A binder for Thioredoxin-2 from Pelobates faces a chemically mixed site. Helices and a loop set hydrophobic side chains beside polar groups and charges of both signs, so a partner must cover the greasy parts without leaving the polar ones stranded.

The target sequence: MIEVYDDDELRDKVKQCAGKLCVITFNSVGCGACKQTTKLLEGLSEQMPDVTFIKVDVKKADEFVQKYKISGVPAFMFLIDGVIAECFQGGNTDYLRKTIERLYSQC

The starting nanobody: QVQLQESGGGLVQAGGSLRLSCAASGSISDDNYRTWYRQAPGKQREWVATMLDDGLTFYASSVEGRFTLSRDNAKNTVYLQMNSLKPEDTAVYYCNLYDSDGNYWGQGTQVTVSS

Computed backbone of the complex, before any changes:
């Protein structure tokens, strides 16, 4: 999984997401719900090169957090061909899996 | 601690079909990912398809619509049904199991698609 450390790096990686599906996870240190969803995305990134996974700490992504009104962690942003297709917040792992599968199938 | 055995490879003419099997034995975590990779001579190993622990499947664009993953949980076996085979599908196919302990690999099975 690609880890970025500020808004500039995040913006650059988002621009480089020219592929099918790009998934951004917004986390924080000590977020219990983030552990389960991060484990899922790490496993997907280890196995599948066709999807780009990006992880960023919400404290280091102020521009994106403010623009997209991220109010909690974990939060997820999904891009298809560089365009935001979907966003949601919360640690529902089943919903996250199904969302990734559904969006991947649209590519 | 996990052992994987591939089978079902062979020689087939273009347009034909083969079904690969990957049987797993040993201590297998319920939260595992089952993946097929392939490697043609002189090329880097290529991802083919992955099945999540809940049965959701993902395919490389080069095989989507032609290849199908399925499983038999009673036998701890994953199948890769390969239809409409092309010479470009010629490779050694490797199964992989990923869990909290890491990656486990089979020995590989040769698939050769003649024109």
């Amino acid at each position: 999984m690609i880890e970025v450390y500020d808004d500039d790096e995040l913006r650059d990686k988002v621009k480089q997401c020219a592929g099918k599906l790009c998934v951004i996870t917004f986390n924080s240190v000590g977020c219990g719900a983030c552990k389960q969803t991060t484990k899922l995305l790490e496993g997907l990134s280890e196995q599948m090169p066709d999807v780009t996974f990006i992880k960023v700490d919400v404290k280091k992504a102020d521009e994106f957090v403010q623009k997209y009104k991220i109010s909690g962690v974990p939060a997820f942003m999904f891009l298809i061909d560089g365009v935001i297709a979907e966003c949601f917040q919360g640690g529902n792992t089943d919903y996250l899996r199904k969302t990734i599968e559904r969006l991947y199938s649209q590519c | 601690q996990v052992q994987l055995q591939e089978s079902g490879g062979g020689l087939v003419q273009a347009g034909g079909s083969l079904r690969l099997s990957c049987a797993a034995s040993g201590s297998i975590s319920d939260d595992n990912y089952r993946t097929w990779y392939r490697q043609a001579p002189g090329k880097q190993r290529e991802w083919v398809a992955t099945m999540l622990d809940d049965g959701l499947t993902f395919y490389a664009s080069s095989v989507e619509g032609r290849f199908t993953l399925s499983r038999d949980n009673a036998k701890n076996t994953v199948y890769l049904q390969m239809n409409s085979l092309k010479p470009e599908d010629t490779a050694v196919y490797y199964c992989n199991l990923y869990d909290s302990d890491g990656n486990y690999w089979g020995q590989g099975t040769q698939v050769t698609v003649s024109s």

Both chains are numbered sequentially, not by an antibody scheme. All structures, and all verdicts on binding, come from computation rather than measurement. Each mutant is built from, and compared with, the incumbent, the best nanobody so far.

Problem: What does Asp54Ser do in the nanobody's CDR2 loop?

Solution: It is predicted to bind far worse, with no reliable pose. Asp54 packs against the target's Arg97 and forms a salt bridge with it, an attraction that neutral serine probably cannot replace.

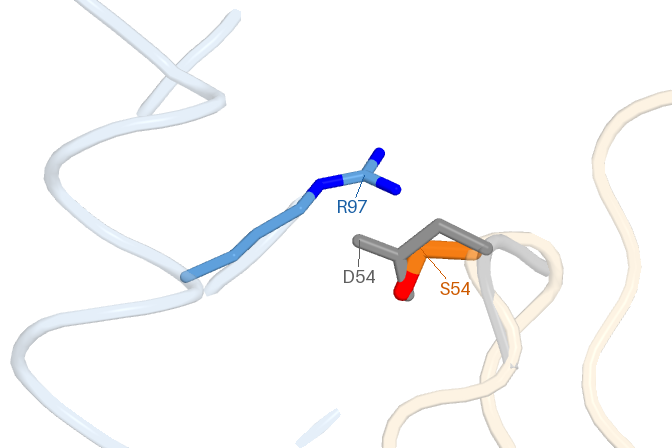
Asp54Ser overlaid on the incumbent's pose near Arg97, with the old side chain gray, the new one orange and the target blue. The close-ups each come from a single predicted structure, whose polar contacts are dashed; the description keeps to bonds found in a majority of the models.

Problem: How does Tyr33Phe+Leu56Gly+Tyr98Phe, spanning all three CDRs, fare?

Solution: The calculation strongly disfavors it and cannot place it confidently. Tyr33 loses the hydroxyl that can hydrogen-bond to the target's Leu40 backbone. Glycine removes Leu56's packing on the target's Arg97, Lys98 and Glu101, and the ring lying on the target's Gly43, Glu46 and Gln47 loses its hydroxyl too. The blame cannot be divided.

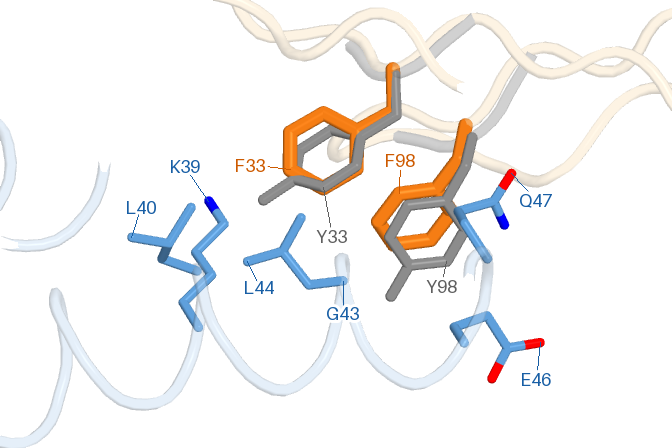
Tyr33Phe and Tyr98Phe overlaid on the incumbent's pose near target Leu40, Gly43 and Gln47.

Problem: What about Tyr33Asp in CDR1?

Solution: Predicted binding is much worse, and the pose is uncertain. Besides its hydrogen bond, Tyr33 covers the target's Gly43, Leu44 and Gln47. A short, charged aspartate is probably a poor lid for that surface.

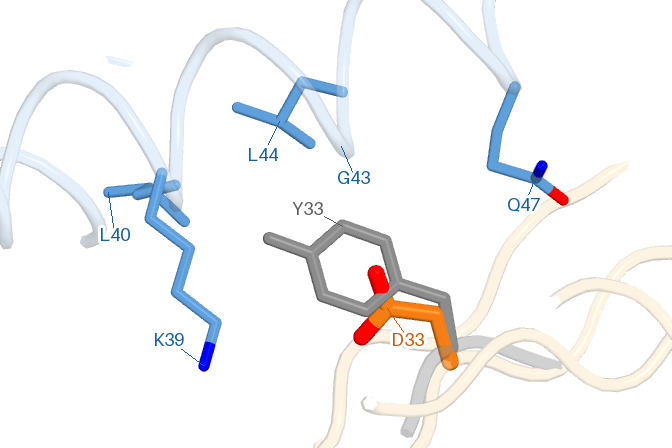
Tyr33Asp overlaid on the incumbent's pose near target Gly43, Leu44 and Gln47.

Problem: What follows from Tyr33Trp+Leu52Ile+Asp54Ser?

Solution: This mutant is heavily disfavored, with no dependable model of the complex. It enlarges the CDR1 ring, reshapes the CDR2 leucine touching the target's Leu44, and gives up a salt bridge to the target's Arg97. Asp54Ser is costly alone, so the other substitutions cannot be judged here.

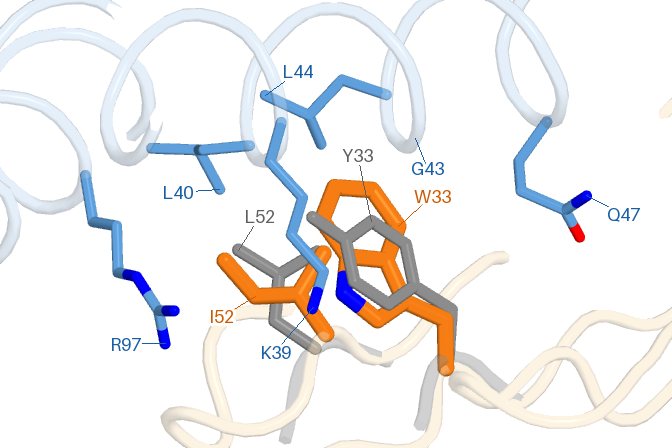
Tyr33Trp and Leu52Ile overlaid on the incumbent's pose near target Leu44, Gln47 and Arg97.

Problem: How does the CDR2 charge reversal Asp53Lys fare?

Solution: It is expected to bind far worse and finds no convincing pose. Asp53 also forms a salt bridge with the target's Arg97, and lysine would likely turn that attraction into repulsion.

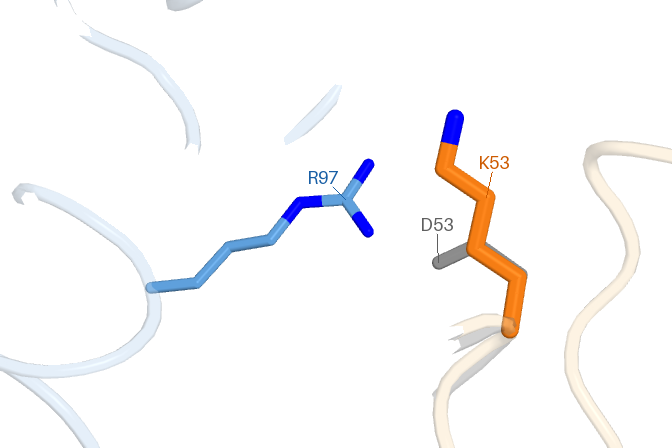
Asp53Lys overlaid on the incumbent's pose near target Arg97.

Problem: What does Tyr33Trp do alone?

Solution: The calculation comes down heavily against it, leaving the pose unresolved. Tryptophan is aromatic but bulkier, and probably cannot reproduce tyrosine's fit between the target's Leu40 and Gln47.

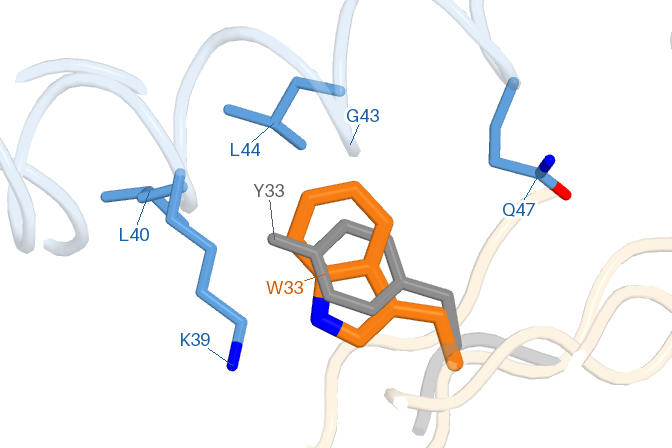
Tyr33Trp overlaid on the incumbent's pose near target Leu40, Leu44 and Gln47.

Problem: What happens with Asp53Thr+Tyr59Asp+Tyr98Phe, in CDR2 and CDR3?

Solution: It is predicted to bind better and becomes the incumbent. The pose shifts. Thr53 trades the Arg97 salt bridge for packing and a hydrogen bond with the target's Glu101, while the nanobody's Asp31 takes over the pairing with Arg97. Phe98 keeps the target's Gly43 and Gln47 and exchanges Glu46 for Leu40 and Leu44, fitting company for a nonpolar ring. Asp59 makes no steady contact, whereas Tyr59 had a backbone hydrogen bond to the target's Tyr104.

The nanobody's Tyr33 and Tyr37 lose their hydrogen bonds to the target backbone, and Tyr33 leaves the target's Gly43 and gains Met48. No single substitution can claim the improvement.

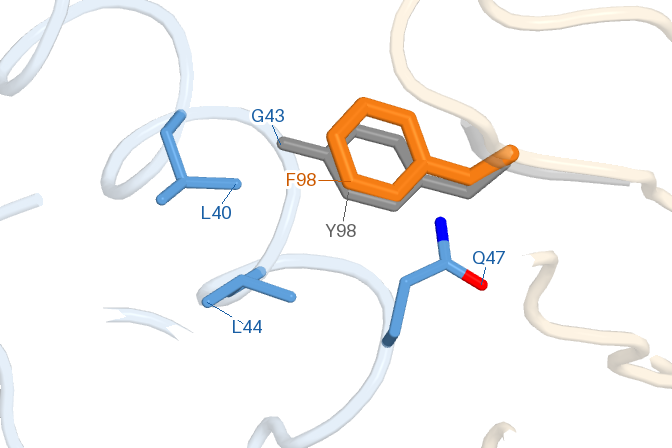
Tyr98Phe, with the old binder overlaid on the new pose, near target Leu40, Gly43, Leu44 and Gln47.

Problem: What does Thr53Asp+Phe98Pro+Asn103Asp do to the new incumbent?

Solution: Predicted binding falls sharply, and no trustworthy pose emerges. Aspartate brings negative charge toward the target's Glu101, and proline removes the ring covering the target's Leu40 and Leu44. In CDR3, Asn103 only grazes the target's Glu46 and Gln47, but its replacement adds another acid there. Any of these could contribute.

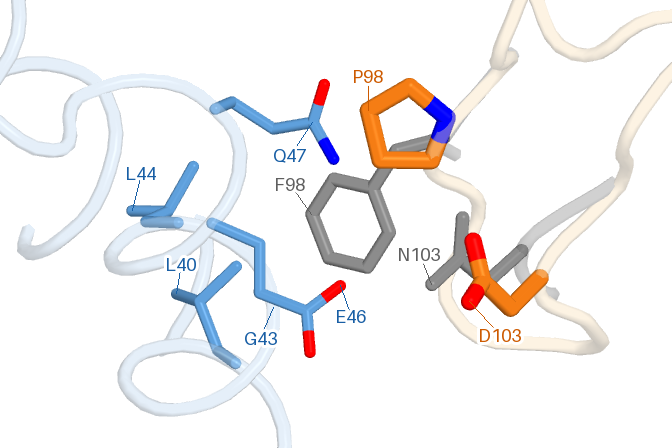
Phe98Pro and Asn103Asp overlaid on the incumbent's pose near target Leu44, Glu46 and Gln47.

Problem: How does Asn96Ser in CDR3 compare?

Solution: It is strongly disfavored by the calculation, and its placement is uncertain. Asn96 hydrogen-bonds to the target's Gln47. Serine can also form hydrogen bonds, but may be too short to make this one.

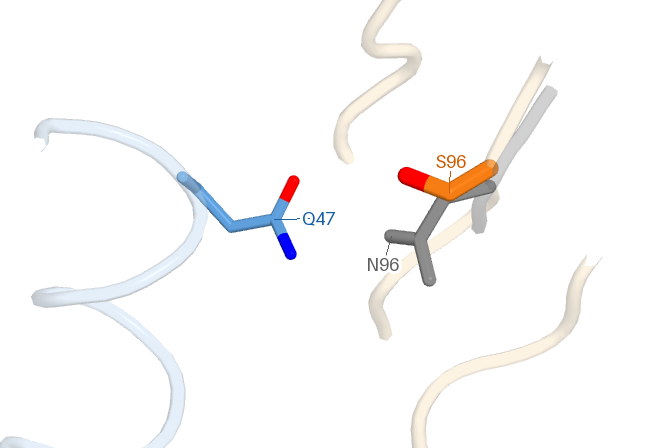
Asn96Ser beside target Gln47.

Problem: What is the effect of Phe58Met in CDR2?

Solution: The calculation favors it, making it the incumbent. In the shifted pose, Phe58 packs only on the target's Tyr104. Methionine keeps that contact and adds the target's Met48 and Asp50, perhaps because a flexible chain follows the surface better than a rigid ring.

Nearby, the nanobody's Leu52 replaces Tyr33 against Met48, and Thr53 gains a backbone hydrogen bond to the target's Glu101. The mutant comes out ahead even though its Asp31 now lies close to a like charge, the target's Asp94.

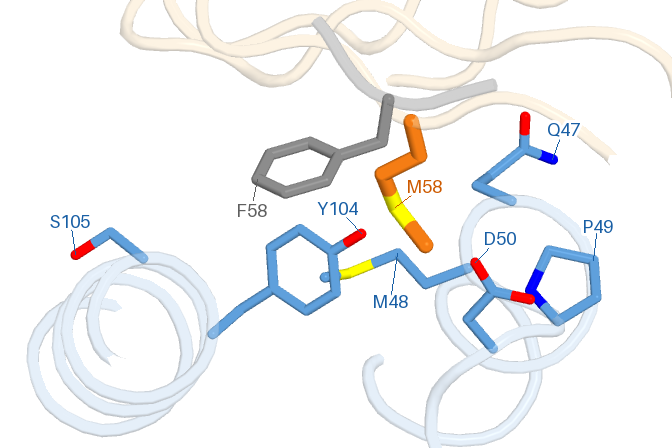
Phe58Met beside target Met48, Asp50 and Tyr104.

Problem: What does Asp54Leu change?

Solution: Predicted binding is about the same, so the incumbent stays. Asp54 now sits near the target's Glu101, acid beside acid. Leucine removes that pairing but hardly touches the glutamate, suggesting that losing the charge is not enough by itself.

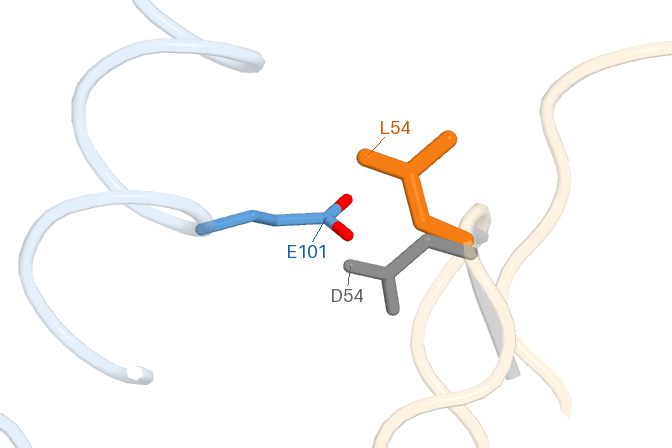
Asp54Leu beside target Glu101.

Problem: How does Leu52Val+Thr53Ile+Asp59Glu, all in CDR2, fare?

Solution: It is predicted to bind far worse. The shorter Val52 keeps the target's Met48 and Tyr104 but loses Glu101. Ile53 still packs on Glu101, but without Thr53's hydrogen bonds. Position 59 only brushes the target's Asp50 either way, while the nanobody's Trp47 loses its packing there. Asp54 is no longer close to Glu101, yet the lost contacts plausibly outweigh that relief.

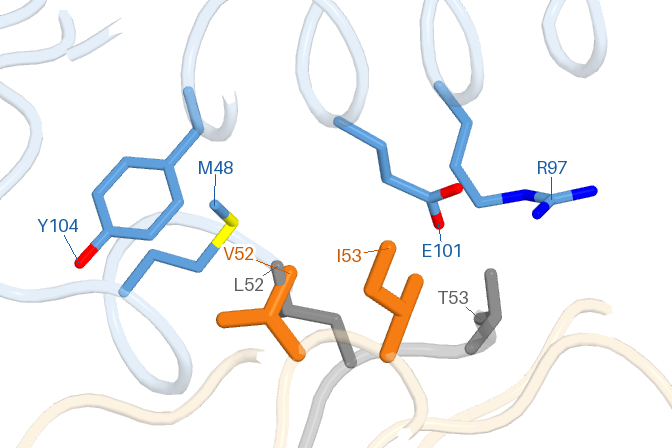
Leu52Val and Thr53Ile beside target Met48, Glu101 and Tyr104.

Problem: What about Leu52Gln alone?

Solution: The calculation weighs heavily against it and gives no firm pose. Leu52 nestles against the target's Met48, Glu101 and Tyr104, and a polar amide probably suits this largely hydrophobic contact poorly.

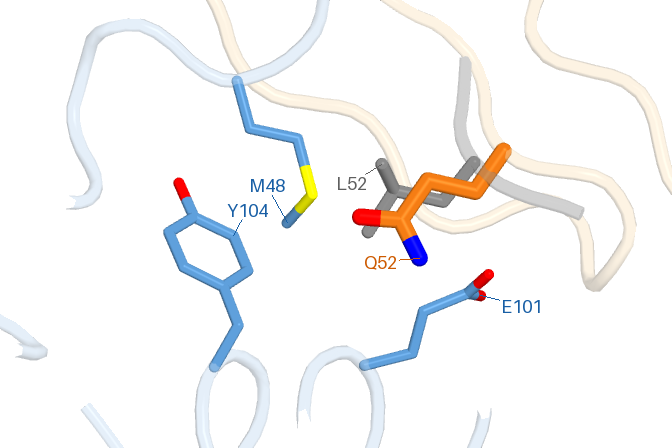
Leu52Gln overlaid on the incumbent's pose near target Met48, Glu101 and Tyr104.

Problem: What happens when Thr53Asp restores the starting residue?

Solution: Expected binding is much worse, with no reliable pose. Aspartate originally paired with the target's Arg97, but this position now hydrogen-bonds to the target's Glu101, which would likely repel it.

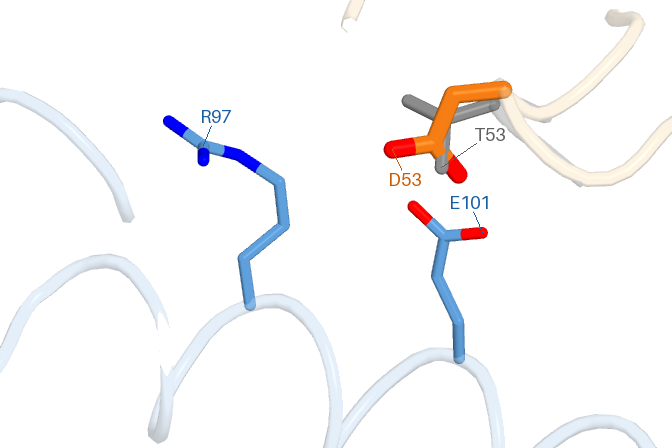
Thr53Asp overlaid on the incumbent's pose near target Arg97 and Glu101.

Problem: How does the opposite charge, Thr53Lys, fare?

Solution: It too is strongly disfavored and cannot be placed with confidence. Lysine could in principle pair with the target's Glu101, but the target's Arg97 is also close. The results at position 53 suggest that this pose calls for a small, neutral hydrogen-bonding group.

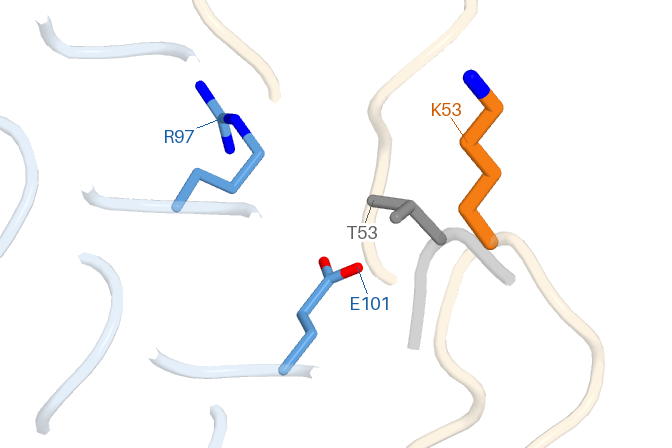
Thr53Lys beside target Arg97 and Glu101.

Problem: What does Phe98Ile do in CDR3?

Solution: Binding is predicted to worsen greatly, and the pose becomes doubtful. Phe98 lies against the target's Gly43, Leu44 and Gln47. Glycine leaves an open patch on a helix, which a flat ring probably covers better than branched isoleucine.

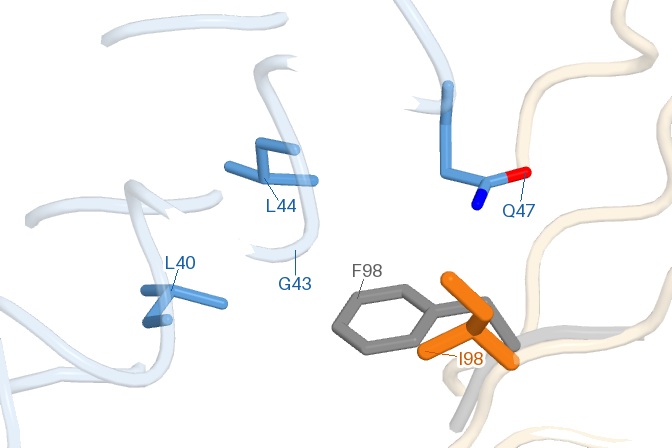
Phe98Ile overlaid on the incumbent's pose near target Gly43, Leu44 and Gln47.

Problem: What does Asp54Ser do in the present incumbent?

Solution: It is predicted to bind better and is carried forward. Serine removes the like charge beside the target's Glu101 and hydrogen-bonds to it through both side chain and backbone. Since leucine made little difference, the new bonds probably matter. The same substitution was heavily disfavored when Asp54 paired with the target's Arg97, so its value depends on the neighbors the pose provides.

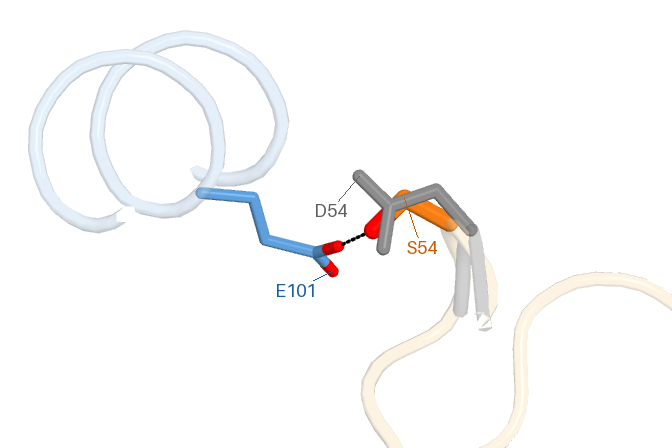
Asp54Ser beside target Glu101.

The best design overall carries Asp53Thr+Asp54Ser+Phe58Met+Tyr59Asp+Tyr98Phe. It is predicted to bind far better than the start, with a confidently modelled interface.

Its sequence: QVQLQESGGGLVQAGGSLRLSCAASGSISDDNYRTWYRQAPGKQREWVATMLTSGLTMDASSVEGRFTLSRDNAKNTVYLQMNSLKPEDTAVYYCNLFDSDGNYWGQGTQVTVSS

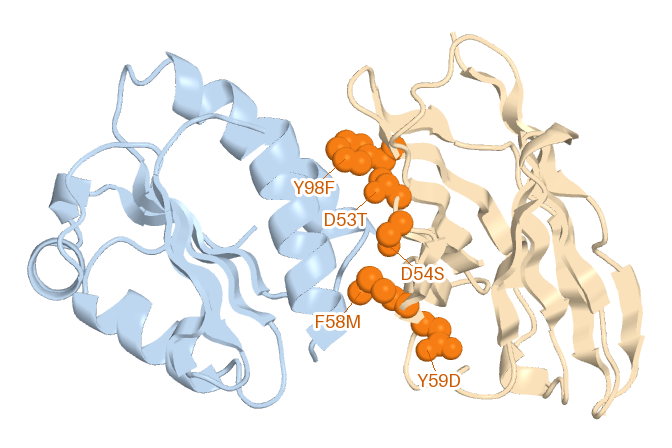
The final complex, with the target pale blue, the binder pale orange and side chains that differ from the start as orange spheres.

For this target, the predictions favor small hydroxyl side chains at binder positions 53 and 54, hydrogen-bonding to the target's Glu101, with the binder's Asp31 supplying the charge partner for Arg97. They favor leucine at 52 and flexible methionine at 58 against the target's Met48 and Tyr104, and a flat ring at 98 over its Gly43 and Leu44. The binder's Tyr33 spans the target's Leu44, Gln47, Arg97 and Glu101, while its Thr35, Thr50 and Asn96 hydrogen-bond to Gln47.

In this pose, the predictions argue against either charge at binder position 53, an acid at 54, a polar amide at 52, a shorter side chain at 96 and loss of the ring at 98. Replacements for Tyr33, tried only in the starting pose, are all disfavored.